# Mutating a minibinder against a Stenotrophomonas DUF3313 protein

The target was a DUF3313 family protein from Stenotrophomonas maltophilia.

Target sequence: MEIAPSGSSSRSYQRVTVAPVLFLPEAATSVSASTADGVRSAFHGQLCRQIVKRWGRGAAVKVGGDLLLLPRVTYVKEASPGLNIATAVLTGPVSKGQLAVEVEAVDAASGRQVALLLLADKADFRDTRRSFTPDGHAKALANRFAVEAVDFIAPIMGPR

Starting minibinder: MIVVVKVFSVAEDGSSTLEMEARYEVPSKREGERLRKRVVREIRRKYDNPIIDSYVKKKGEPGF

Folding the sequences together gives this model.
Amino acid sequence: MEIAPSGSSSRSYQRVTVAPVLFLPEAATSVSASTADGVRSAFHGQLCRQIVKRWGRGAAVKVGGDLLLLPRVTYVKEASPGLNIATAVLTGPVSKGQLAVEVEAVDAASGRQVALLLLADKADFRDTRRSFTPDGHAKALANRFAVEAVDFIAPIMGPR
Amino acid sequence: MIVVVKVFSVAEDGSSTLEMEARYEVPSKREGERLRKRVVREIRRKYDNPIIDSYVKKKGEPGF
């Protein structure tokens, strides 16, 4: 039977569950618990927000989604705030917070991986005030990576 | 079939640095090529002068 009032039969997935962000062991020990919590919250929250923004409130569900996103932090480094403050006045941030993430997309019914996205980027030298705190730089990257991840998941969700 | 799309930047020493890698499982080579082209087009639209390496490959299933 093929009944899809909103065109859902032409899309592979309609509802996304974003799992809690997992830090790989090396990443977990590279930063303070406060920084890790900030990055985790920023990445998870923005992933959910971007899904809602793109596909509506019903597209992000806490449990029972037909697509499961498994976000992971594979590398993170805290910025040096004192150095960033001094340098930012003259030339922009010198000490960079770096972040690398993976986002695995899994068909919830079968458990099969349908997409894998890896993102790593160097800090934007002009990314301004967030560079003044130990976790601000990594949180800014986490937010950007969440936007990019949802953009790159969009093709497997279908038309939009 | 697997679509692989990689985006690089050139590091200070002239070496390539991987900034993004996306992999998608697709049912056929034809659908893989369609998805590859769509993803590459989106990357070029969003990023300034991206260095892209993209291809469609078999996923290496046992018994192939």

All structures and binding effects described here were predicted by computer, not measured in a laboratory.

## The first helix and second strand

The first design, L35N, brought a large predicted loss against the starting binder, which served as the initial reference. Leu35, in the binder's first helix, had rested on the target's Pro155, and with asparagine there the complex could not be modelled reliably. A proline ring offers a nonpolar surface, so a shorter, polar side chain was probably a poor partner for it.

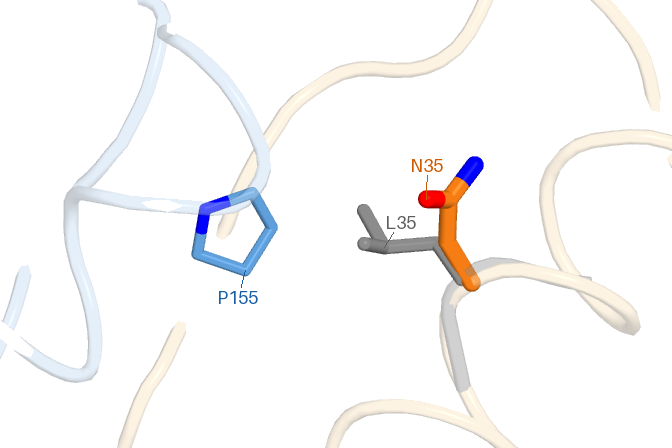
L35N near the target's Pro155, with the variant overlaid on the reference pose, the old side chain in gray, the new one in orange and the target in blue. Throughout, dashed lines are the polar contacts of just the one model drawn; some don't hold up in repeat predictions, and the text doesn't count them.

With Y24F, predicted affinity was lower. Tyr24, on the binder's second strand, had packed against the target's Ala115, Phe152 and Ile156 and hydrogen-bonded to the backbone of Phe152. The variant's pose was uncertain, but phenylalanine differs only in lacking the hydroxyl, which suggested that this hydrogen bond mattered.

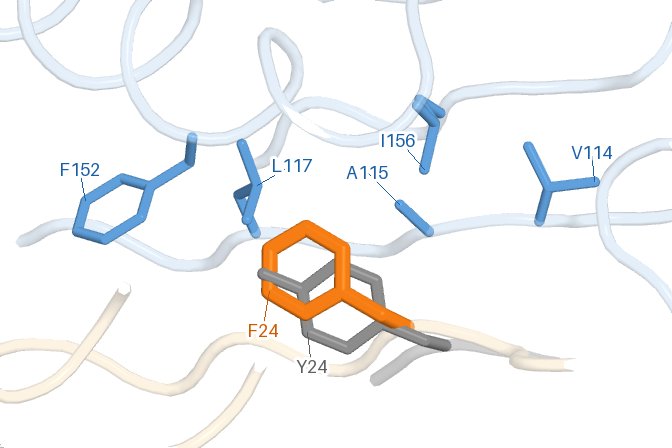
Y24F beside target residues Val114, Ala115, Leu117, Phe152 and Ile156.

R23M+Y24K produced a large predicted loss, and no dependable binding pose emerged. The binder's Arg23 had bonded backbone to backbone with the target's Leu116, something methionine could in principle also do. Lysine at 24 removed the aromatic ring and brought a charge to a nonpolar patch. That made it the likelier culprit, although the mutations were not separated.

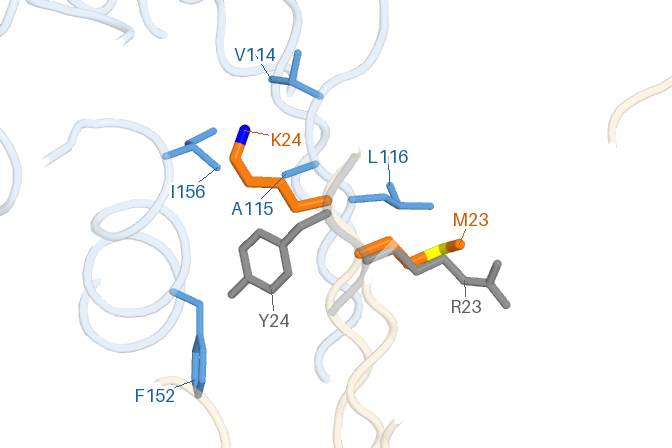
R23M+Y24K overlaid on the reference pose, with target residues Val114, Ala115, Leu116, Phe152 and Ile156.

Predicted affinity also fell with E21D, which left the binder's placement in doubt. Its Glu21 had made a backbone hydrogen bond with the target's Leu118, so no lost side-chain contact explained the result. Aspartate is generally less comfortable in a β-strand than glutamate, and it may have unsettled the pairing of binder and target strands.

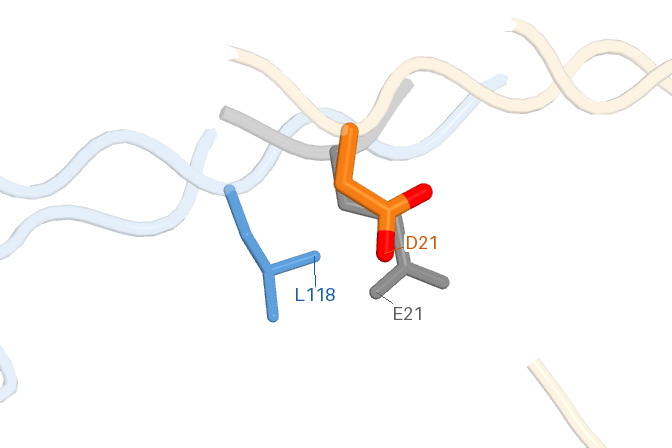
E21D across from the target's Leu118.

E19Q+M20S left predicted affinity about the same. The binder's Gln19 kept the backbone bond to the target's Ala120 and removed the negative charge that Glu19 had held near the target's Asp121. Its Met20 had touched Leu117, Leu119 and Phe152 on the target, whereas serine reached only Leu119. Elsewhere, the binder's Val39 gained contact with Pro155, its Tyr24 lost Ile156, and its Tyr47 lost a hydrogen bond to Glu148. Relief from repulsion may have offset the poorer packing. The starting binder remained the reference.

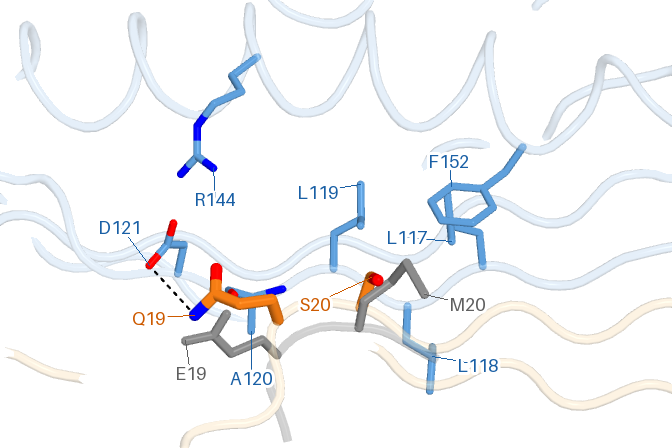
E19Q+M20S with target residues Leu117 to Asp121, Arg144 and Phe152.

For M20H+E21D, the predicted loss was large and the modelled complex unreliable. The design repeated the aspartate that had fared poorly alone and replaced the binder's flexible Met20 with a rigid, more polar ring. Histidine may have fitted badly among the target's Leu117, Leu119 and Phe152, though it was never tried by itself.

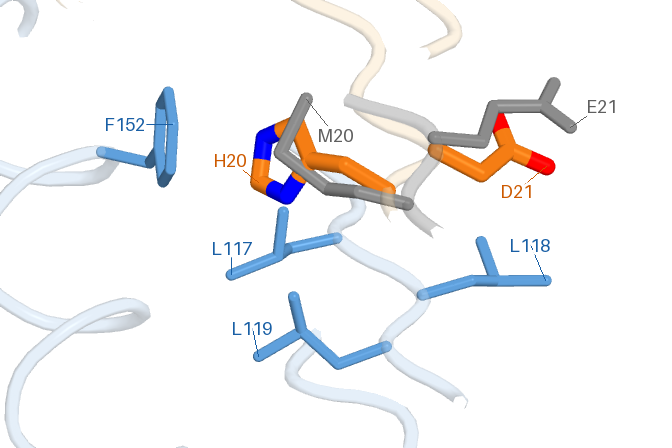
M20H+E21D overlaid on the reference pose, near the target's Leu117, Leu118, Leu119 and Phe152.

## Along the strand pairing

E25D+R38H gave a predicted gain and became the reference. Like the glutamate before it, the binder's Asp25 formed a salt bridge with the target's Arg112, and both packed against Val114 and bonded to its backbone. In the binder's helix, His38 lay against the target's Pro155 as arginine had. The unchanged contacts did not explain the gain, and neither mutation could be credited alone.

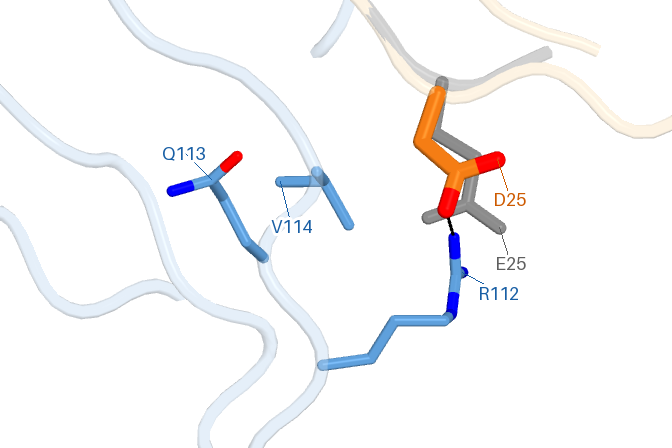
E25D beside the target's Arg112, Gln113 and Val114.

Predicted affinity was higher with E19F, which was also carried forward. The binder's Phe19 preserved the backbone bond to the target's Ala120 without adding any steady contact. The benefit plausibly came from removing a negative charge near the target's Asp121, as glutamine had done earlier alongside a loss of packing. Phenylalanine also sits well in β-strands.

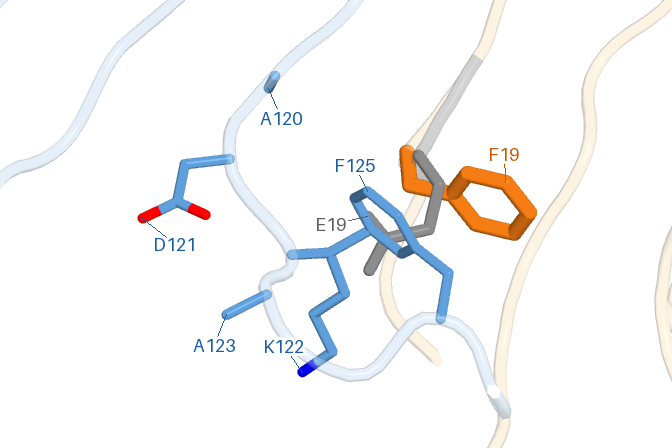
E19F with target residues Ala120, Asp121, Lys122, Ala123 and Phe125.

D25Q resulted in a predicted loss. The binder's Gln25 retained both the packing and the backbone bond with the target's Val114, but the salt bridge to Arg112 disappeared. Since glutamate and aspartate had each made that bridge, negative charge appeared to be the useful feature here.

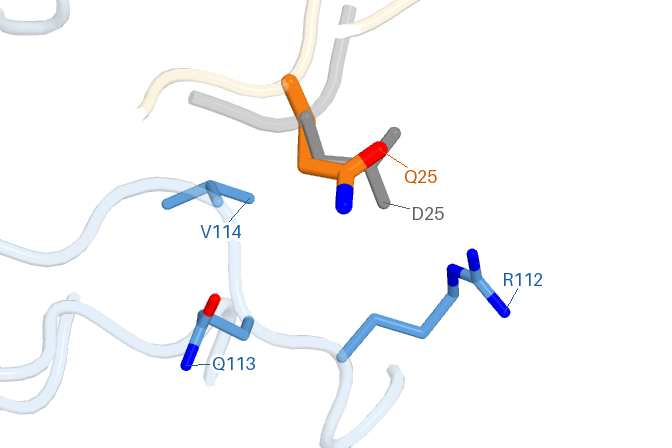
D25Q next to the target's Arg112, Gln113 and Val114.

R23K made no appreciable difference to predicted affinity and was not kept. The binder's Lys23 hydrogen-bonded to the target's Leu116 through the backbone, just as arginine had. Exchanging one long, positive side chain for another apparently mattered little where the main chain made the contact.

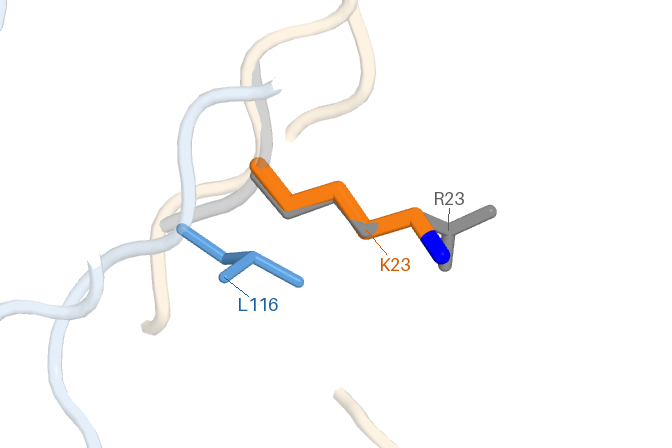
R23K opposite the target's Leu116.

Predicted affinity held roughly level with Y24W, so tyrosine stayed. The pose shifted, and the binder's Trp24 gave up the target's Ala115 and Ile156 while still packing on Phe152 and bonding to its backbone. Tryptophan, like tyrosine, combines an aromatic ring with a hydrogen-bond donor. Phenylalanine and lysine each lack one of these, which may be why those designs fared worse.

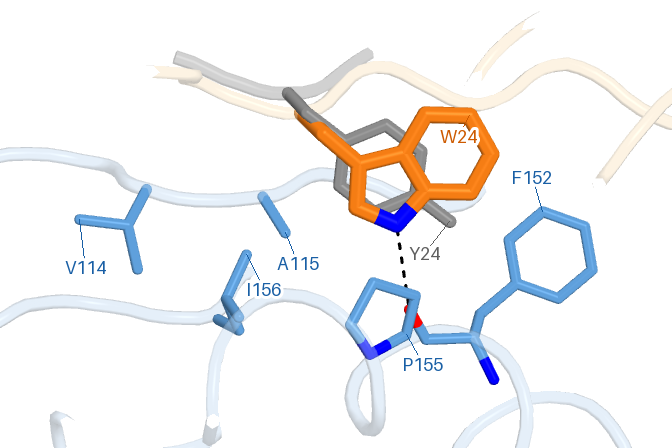
Y24W among target residues Val114, Ala115, Phe152, Pro155 and Ile156.

## The periphery and the Phe152 patch

G60D yielded a predicted gain and joined the reference. Position 60 lay in a loop near the binder's C-terminus, and neither glycine nor aspartate had a stable contact with the target. The pose moved, and the binder's Tyr24 stopped packing on the target's Phe152. These contacts offered no explanation for the improvement, which may have been indirect.

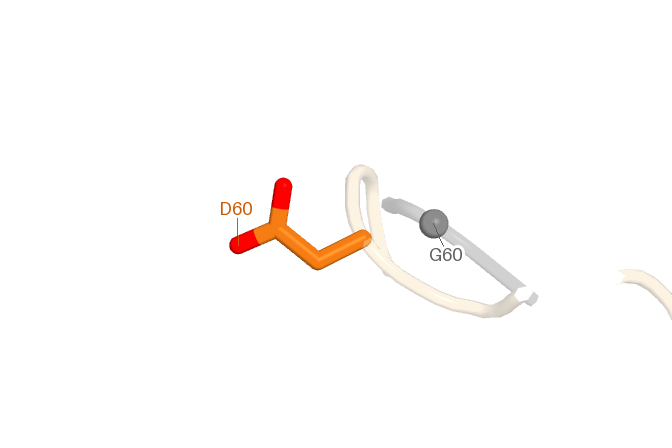
G60D, with no target residue near enough to be drawn.

A22L raised predicted affinity and became the next reference. On the binder's second strand, Ala22 had only grazed the target's Leu116 and Leu117. With a shift in pose, leucine packed against Leu117 and Phe152. The larger hydrophobic side chain probably filled space that alanine had left open between the target's strand and helix.

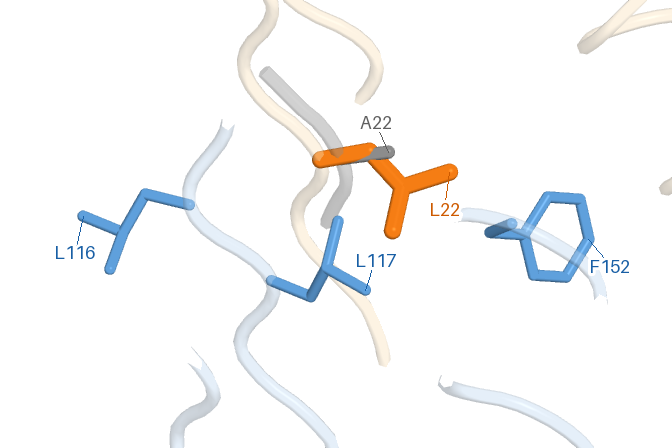
A22L with the target's Leu116, Leu117 and Phe152.

## Around Asp121 and Asp151

With F19R+E42H, predicted affinity was essentially unchanged. The binder's Arg19 kept the backbone bond to the target's Ala120, packed against Asp121 and formed salt bridges with Asp121 and Glu148, but it also approached the positive Arg144. In the binder's helix, Glu42 had only brushed the target's Phe152, while histidine packed on Phe152 and Asp151 and hydrogen-bonded to the latter. The pose shifted, and the binder's Lys46 lost its packing on both residues. The new contacts seemed to come with offsetting costs, and the reference stood.

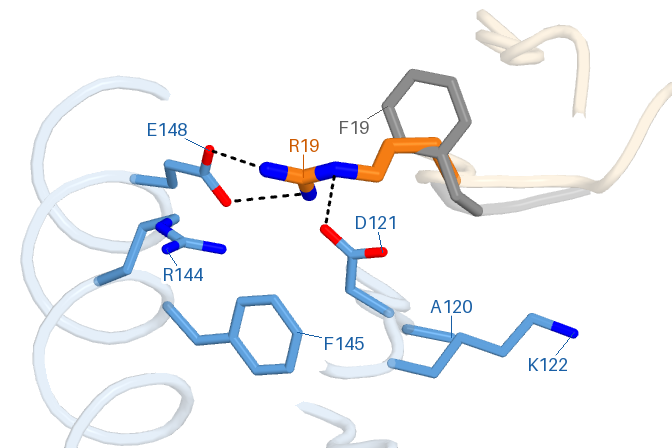
F19R with target residues Ala120, Asp121, Lys122, Arg144, Phe145 and Glu148.

F19R+Y55F likewise gave no clear predicted change. In a shifted pose, the binder's Arg19 packed and paired with the target's Asp121 and added a hydrogen bond to the backbone of Ala120, again near Arg144. Position 55, on the binder's third strand, had no lasting target contact as tyrosine or phenylalanine. Neither mutation was retained.

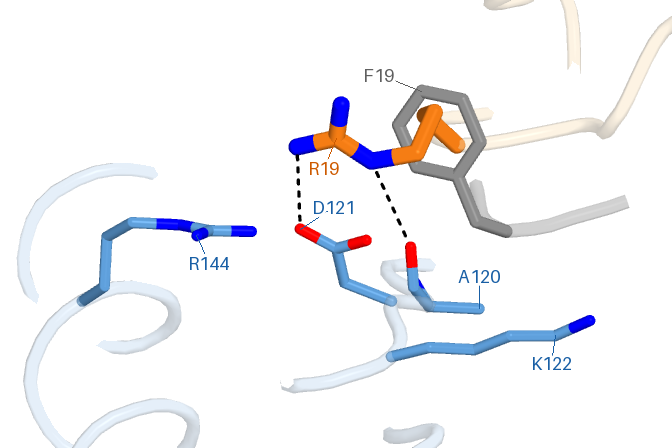
F19R near the target's Ala120, Asp121, Lys122 and Arg144.

Predicted affinity stayed about even for F19R+F64Q, and this pair was dropped too. The binder's Arg19 bridged to the target's Asp121 and Glu148, while its last residue remained without a steady contact. As the pose moved, the binder's His38 regained Pro155 and its Lys46 lost Phe152. Across the Arg19 designs, repulsion from the target's Arg144 and the cost of stripping water from charges may have cancelled the salt bridges.

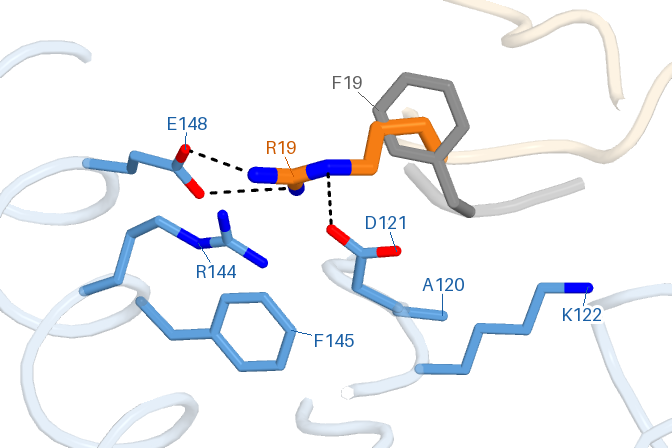
F19R among target residues Ala120, Asp121, Lys122, Arg144, Phe145 and Glu148.

On its own, E42H was neutral in predicted affinity and was left out. The binder's His42 again hydrogen-bonded to the target's Asp151 and packed on Asp151 and Phe152, while its Lys46 stopped packing on Asp151. These binder residues sat a helical turn apart and may have been competing for the same surface.

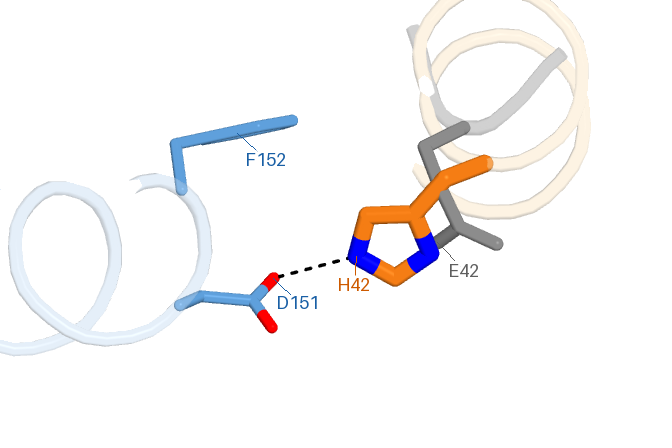
E42H beside the target's Asp151 and Phe152.

K46F led to a large predicted loss. The binder's Lys46 had formed a salt bridge with the target's Asp151 and packed against Asp151 and Phe152. Phenylalanine held none of these contacts, and the altered pose brought the binder's Lys59 near the target's like-charged Arg112. Lysine probably suited this spot because its chain could lie along a ring while its tip reached an acid.

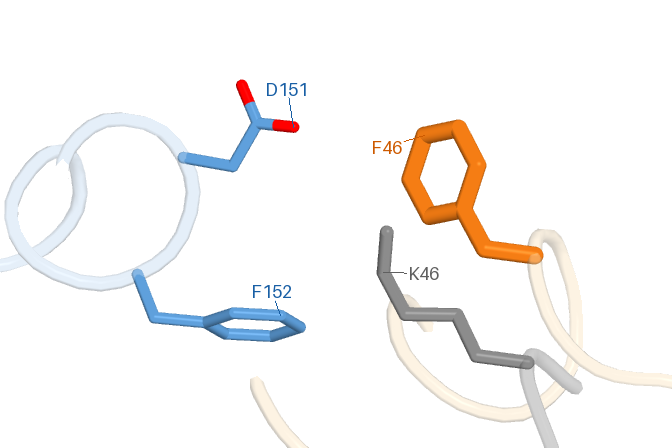
K46F with the target's Asp151 and Phe152.

## The interface as a whole

The best design was the reference established by A22L. It carried E19F+A22L+E25D+R38H+G60D, with a confidently modelled interface and much higher predicted affinity than the starting binder.

Final minibinder: MIVVVKVFSVAEDGSSTLFMELRYDVPSKREGERLRKHVVREIRRKYDNPIIDSYVKKKDEPGF

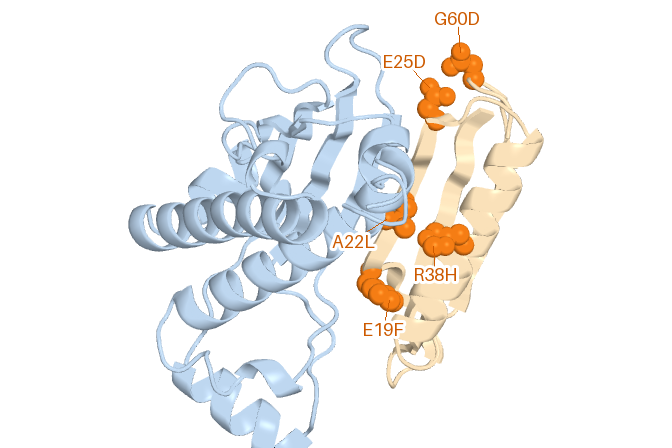
The final complex, with the target in pale blue, the binder in pale orange and the mutated side chains as orange spheres.

The predictions favored a binder strand whose residues 19, 21, 23 and 25 paired through their backbones with the target's Ala120, Leu118, Leu116 and Val114. Along it, they preferred phenylalanine to an acid at 19, glutamate to aspartate at 21, and a negative charge at 25 facing the target's Arg112. Arginine and lysine served equally at 23.

They also favored hydrophobic cover over the target's Leu117, Leu119 and Phe152, supplied by the binder's Met20, Leu22, Val39 and Ile43. Binder position 24 called for an aromatic ring able to donate a hydrogen bond to the backbone of Phe152, and 35 for a nonpolar side chain against Pro155. At the charged rim, the binder's Lys46 paired with the target's Asp151, and its Tyr47 bonded to Glu148. The binder's Asp60 helped for reasons that remained unclear.

The changes to avoid, according to the predictions, were making binder position 35 polar, removing the ring or donor at 24, shortening Glu21 to aspartate, and giving up the salt bridges at 25 or 46. Extra polar contacts from 19 or 42 brought no predicted gain, whereas hydrophobic bulk at 22 did.